# Fitting an antibody to a WYL domain-containing protein

This site on a WYL domain-containing protein poses a mixed chemical problem. Nonpolar side chains lie along its strands, with charged and aromatic residues close by, so a binder must cover greasy surface without burying polar groups that lack partners.

Target sequence: MLGLFKRSIESKQKIIIFYIDSDNKLTERYIRVIEIKENSILAYCFYRKQVRTFNMENILSAGKVRKKVVS

Starting antibody Fv: VH: QVQLQQSGPRLVRPSQTLSLTCAISGDSVSSSDVLWSWIRQSPSRGLEWLGRTYPHKSWRDDYAVSVKSRITVNPDTSRNQFTLQLNSVTPEDTALYYCARIDFYSGYYDDREYYWGQGTLVTVSS VL: QSALTQPASVSGSPGQSITISCTGTSSDVGYYDSFSWYQQHPDKAPKVLLSEVSNRASGVSSRFSGSKSGNTASLTISGLQAEDQADYHCSSASESDGEVFGGGTKLTVL

Every structure here, and every gain, loss or unchanged result, is computed rather than measured. H: and L: mark the antibody's heavy and light chains, each numbered sequentially, and residues without a prefix belong to the target. Each design is built on and compared with the best so far, called the working design.

## Design 1

Q: What does L:Y32F do in CDR-L1?

A: The design ranks about the same and is set aside. Without its hydroxyl, the ring still rests against Tyr47 but leaves Tyr30. L:Glu52 loses its hydrogen bond to Tyr30 while L:Asp33 gains a salt bridge to Lys14, changes that may offset each other.

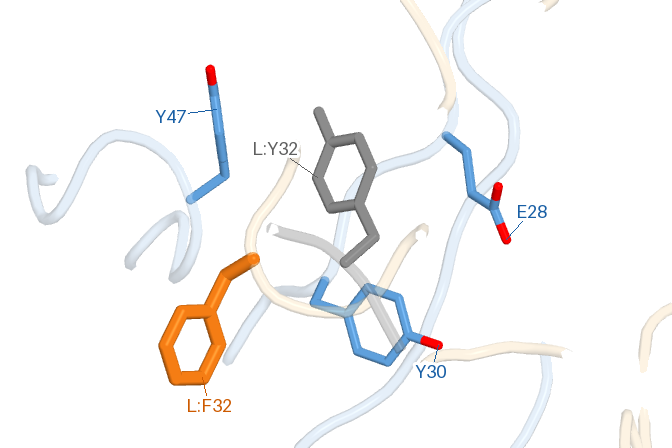
L:Y32F with Glu28, Tyr30 and Tyr47, showing the old side chain in gray, the new in orange and target residues in blue. In every panel, a dashed line is a polar contact in that particular model; the description keeps to bonds found in a majority of the models.

## Design 2

Q: How does H:F104I/H:Y105F fare in CDR-H3?

A: It ranks higher and becomes the working design. H:Ile104 keeps the contacts with Phe18 and Leu60 but gives up Ser61. Where tyrosine leaned on Ser61, H:Phe105 reaches Ile16 and Gly63, and its backbone hydrogen-bonds to Ser61. Better coverage of the nonpolar strands may explain the result, though neither mutation can be credited alone.

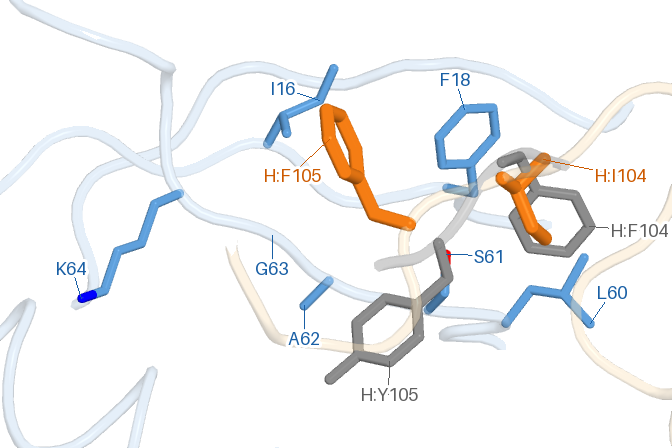
H:F104I/H:Y105F with Ile16, Phe18, Leu60, Ser61 and Gly63.

## Design 3

Q: What follows when L:Y32V swaps a ring for a small branched side chain?

A: Predicted affinity is essentially unchanged, so tyrosine stays. Valine keeps Tyr47 and touches Tyr30, but loses the packing and backbone hydrogen bond at Phe46. The ring appears dispensable.

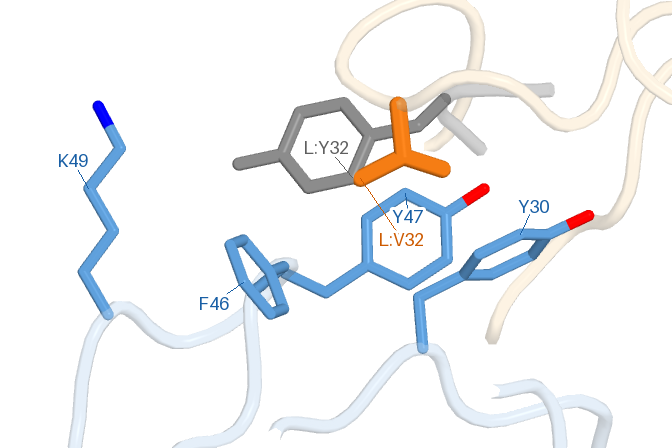
L:Y32V with Tyr30, Phe46 and Tyr47.

## Design 4

Q: What is the effect of H:R52G in CDR-H2?

A: It brings a large predicted loss and is dropped. Arginine lies against Leu26 and hydrogen-bonds to its backbone, and glycine has no side chain to do either job. That is a plausible cause, but the mutant complex cannot be modelled reliably, so its contacts are unknown.

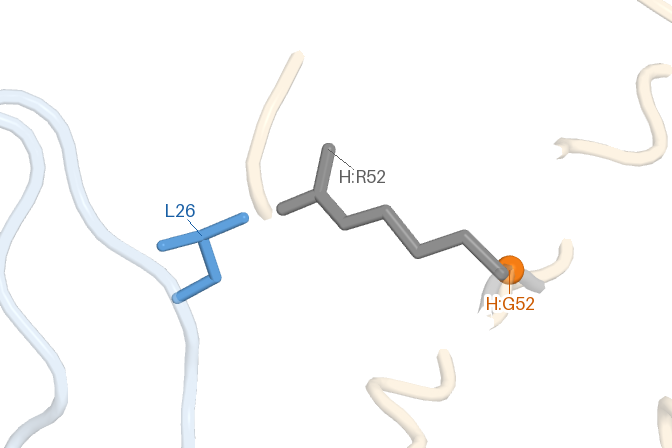
H:R52G with Leu26.

## Design 5

Q: How does removing a charge with L:E95V affect the ranking?

A: The ranking holds level, and glutamate is retained. At this CDR-L3 position valine preserves the Tyr47 contact but forfeits a salt bridge to Arg48. Such bridges can add little when water solvates the separated charges well, which may be the case here.

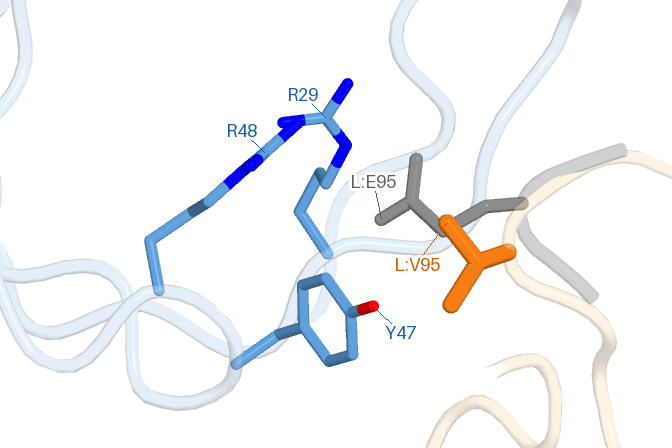
L:E95V with Arg29, Tyr47 and Arg48.

## Design 6

Q: Where does H:I104L/H:F105N rank?

A: It ranks alongside the working design, which stays. Leucine covers Phe18 and Leu60 and adds Ser61, while asparagine keeps none of phenylalanine's contacts. One mutation may compensate for the other, but the pair cannot establish that.

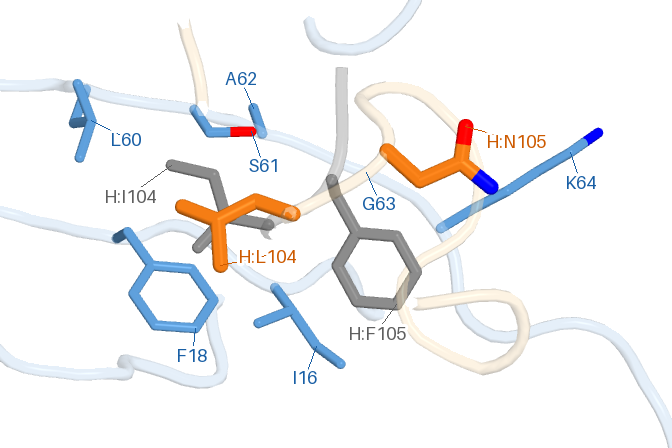
H:I104L/H:F105N with Ile16, Phe18, Leu60, Ser61 and Gly63.

## Design 7

Q: What comes of H:Y108A/L:N55R, in CDR-H3 and CDR-L2?

A: The predicted effect is neutral, and neither mutation is kept. Neither tyrosine nor alanine at H:108 holds a lasting contact. L:Arg55 lies against Arg66, as asparagine does, and adds a hydrogen bond to its backbone, perhaps offset by repulsion between the two positive charges.

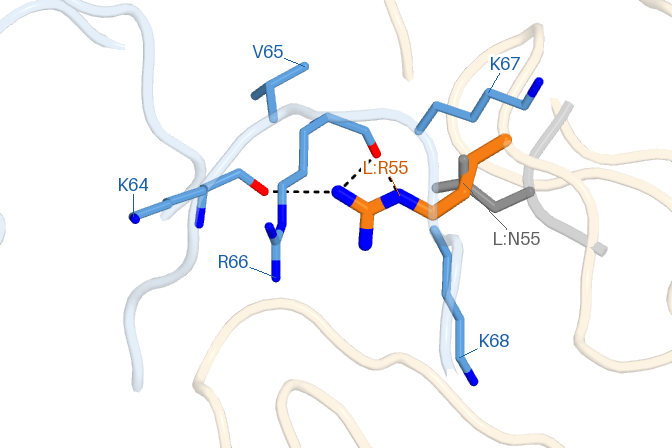
L:N55R with Lys64, Arg66 and Lys68.

## Design 8

Q: What does a leucine do in CDR-L1, through L:Y32L?

A: Predicted affinity is about the same, and the working design stands. Like valine, leucine touches Tyr30 and Tyr47 and lets go of Phe46. This aromatic patch seems to accept several shapes.

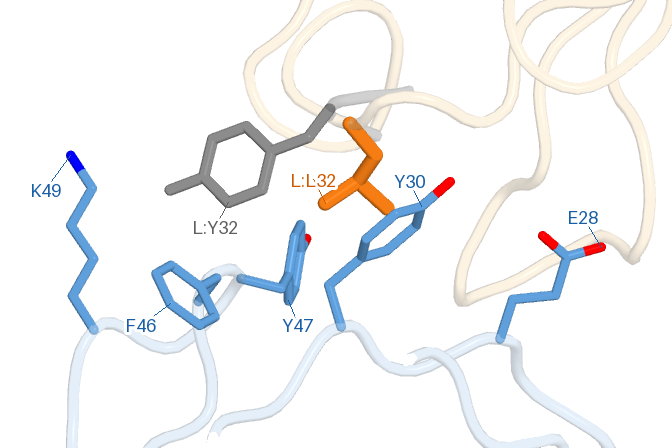
L:Y32L with Tyr30, Phe46 and Tyr47.

## Design 9

Q: How does H:F105Y/H:D111E compare?

A: It shows no clear predicted change and is left behind. Tyrosine still covers Ile16 and Gly63, adding Phe18 but losing the backbone hydrogen bond to Ser61, possibly an even trade. Neither acid at H:111 engages the target consistently.

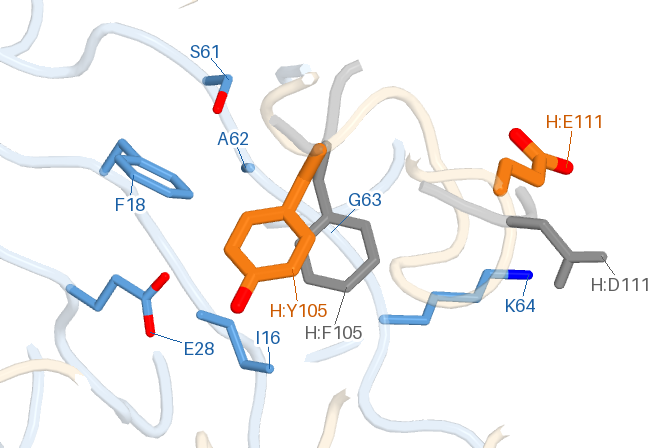
H:F105Y/H:D111E with Ile16, Phe18, Glu28, Ser61 and Gly63.

## Design 10

Q: What happens when H:Y108G removes a CDR-H3 side chain?

A: Predicted affinity is much higher, and this becomes the working design. Tyrosine has no stable contact, whereas glycine forms a backbone-to-backbone hydrogen bond with Lys64. H:Phe105 also gains packing against Ser61, and the L:Glu52 backbone bonds to Lys68. Alanine made no such Lys64 bond in design 7, so glycine's backbone freedom may let the loop settle against the target.

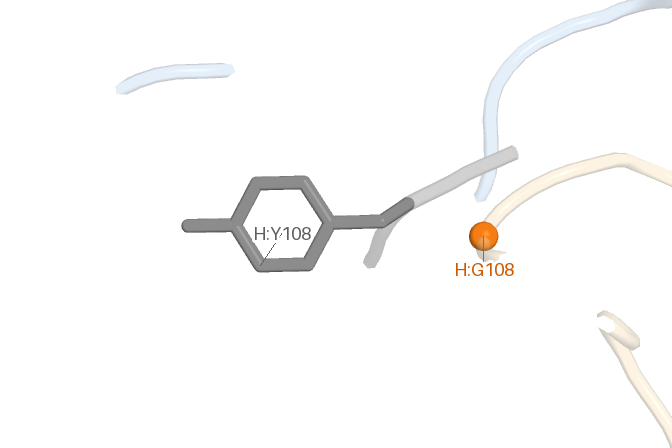
H:Y108G, with no target residue near enough to draw.

## Design 11

Q: What is the result of H:Y54L/H:D61E in CDR-H2?

A: The design ranks far lower and is discarded. H:Tyr54 spans Ile20, Leu26 and Leu60, but leucine reaches only Leu26. Nearby, H:Leu35 and H:Arg52 lose their packing against Leu26, and H:His56 leaves Ile20. H:Glu61 loses aspartate's faint contact with Asn24. Poorer nonpolar coverage is the likelier cause, although the mutations are not tested separately.

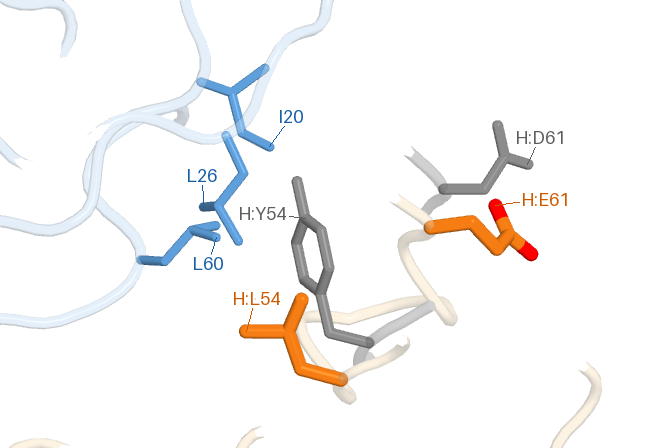
H:Y54L/H:D61E with Ile20, Leu26 and Leu60.

## Design 12

Q: How does the working design respond to H:F105S?

A: There is a large predicted loss, so phenylalanine stays. Its contacts now span Ile16 to Phe18 and Ser61 to Gly63, and serine sustains none of them. The bond between H:Gly108 and Lys64 also disappears. Asparagine was tolerated beside H:Leu104 in design 6, so the ring's importance may depend on the surrounding loop.

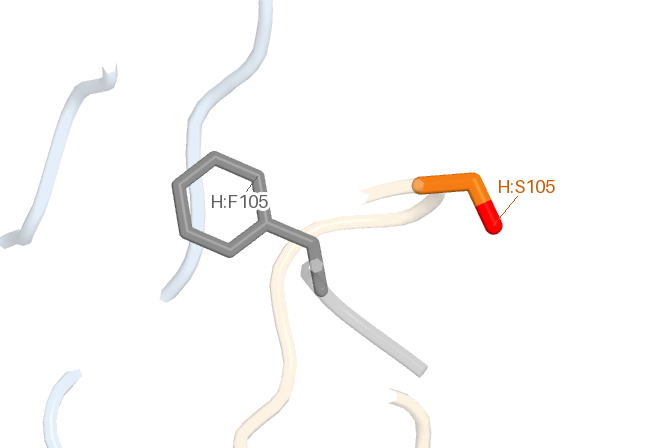
H:F105S, with the old binder laid onto the new pose and no target residue near enough to draw.

## Design 13

Q: What does H:Y109Q do further along that loop?

A: Predicted affinity is much lower, and the mutation is not kept. Tyrosine lies against Lys64 and Arg66, while glutamine finds no lasting partner, and L:Glu52 loses its bond to Lys68. A broad ring probably suits these long basic side chains better than a flexible amide.

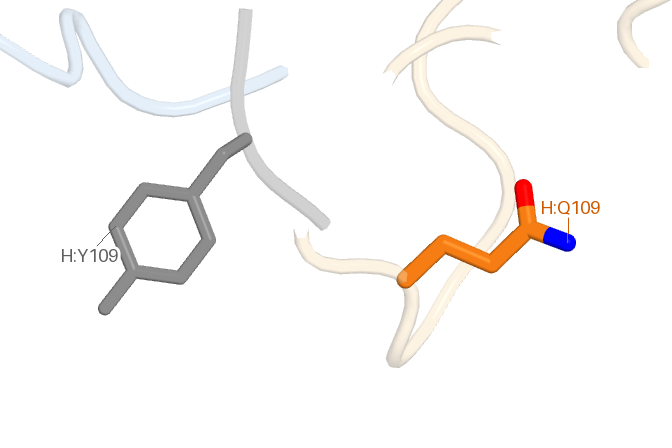
H:Y109Q, with the old binder overlaid on the new pose and no target residue within drawing range.

## Design 14

Q: How does exchanging an acid for a hydrocarbon, H:D110L, turn out?

A: It gives a predicted gain and is carried forward. Aspartate touches Ile16 and Val65 and hydrogen-bonds to Tyr30 and the backbones of Lys64 and Arg66. Leucine instead sits against Ile16 and Phe18. Covering this greasy surface without having to strip water from a charge may outweigh the lost bonds.

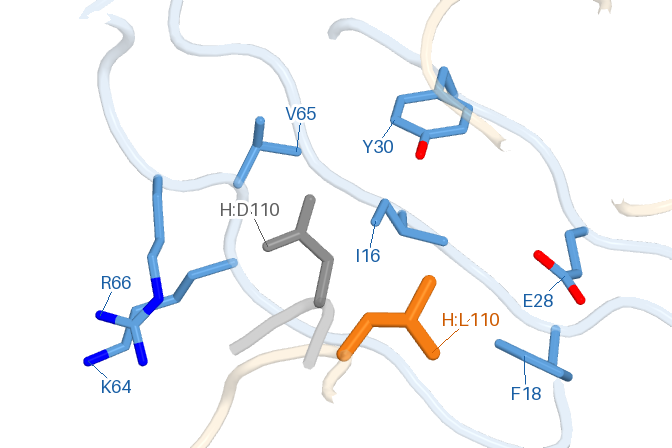
H:D110L with Ile16, Phe18, Tyr30, Lys64 and Arg66.

## Design 15

Q: What follows from L:A93P in CDR-L3?

A: The design ranks about the same, so alanine remains. Both residues touch Glu28. Elsewhere, hydrogen bonds to Glu28, Tyr30 and Tyr47 are lost, while L:Glu52 pairs with Arg66 and H:Arg60 meets Ile20, apparently with little net effect.

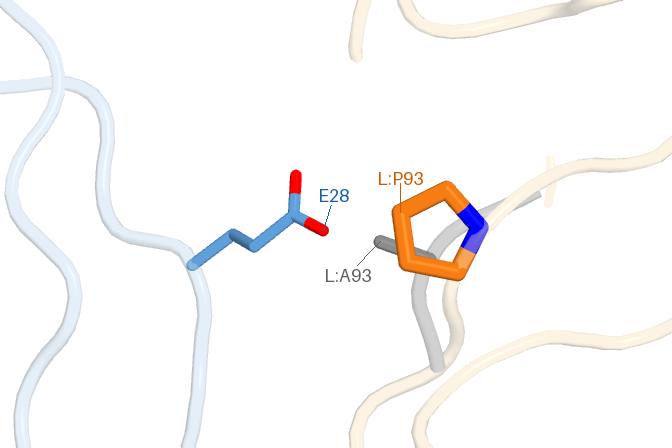
L:A93P with Glu28.

## Design 16

Q: What do the added charges of L:Y32E/L:S96K do?

A: They leave predicted affinity about level and are not adopted. Glutamate replaces tyrosine's hydrogen bond and packing at Lys14 with a salt bridge, and still touches Tyr30 and Phe46. L:Lys96 keeps serine's bond to Lys25, presumably because it comes from the binder's backbone.

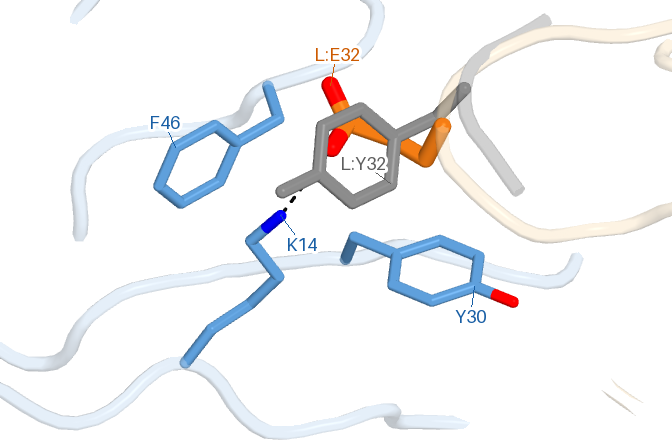
L:Y32E with Lys14, Tyr30 and Phe46.

## What this target wants

Design 14 is the best overall. It carries H:F104I/H:Y105F/H:Y108G/H:D110L and ranks far higher than the start, with a confidently modelled interface.

Final sequence: VH: QVQLQQSGPRLVRPSQTLSLTCAISGDSVSSSDVLWSWIRQSPSRGLEWLGRTYPHKSWRDDYAVSVKSRITVNPDTSRNQFTLQLNSVTPEDTALYYCARIDIFSGGYLDREYYWGQGTLVTVSS VL: QSALTQPASVSGSPGQSITISCTGTSSDVGYYDSFSWYQQHPDKAPKVLLSEVSNRASGVSSRFSGSKSGNTASLTISGLQAEDQADYHCSSASESDGEVFGGGTKLTVL

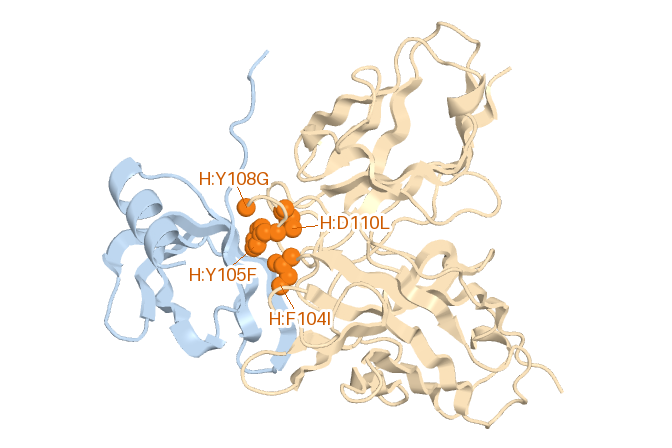
The final complex, with the target pale blue, the binder pale orange and side chains that differ from the start as orange spheres.

The predictions favor an interface carried by the heavy chain. In CDR-H3, that means aliphatic side chains at H:104 and H:110 and an aromatic ring at H:105, together covering Ile16, Phe18 and Leu60. It also means glycine at H:108, for backbone pairing with Lys64, and tyrosine at H:109, against Lys64 and Arg66. In CDR-H2, they favor H:Arg52 at Leu26 and, on the evidence of a paired mutation, H:Tyr54 across Ile20, Leu26 and Leu60.

The tested light-chain positions tolerate varied chemistry, and added charges there bring no clear predicted gain. The changes to avoid, by these predictions, are removing the H:Arg52 side chain, returning an acid to H:110, and replacing the rings at H:105, H:109 and probably H:54 with smaller side chains in this design.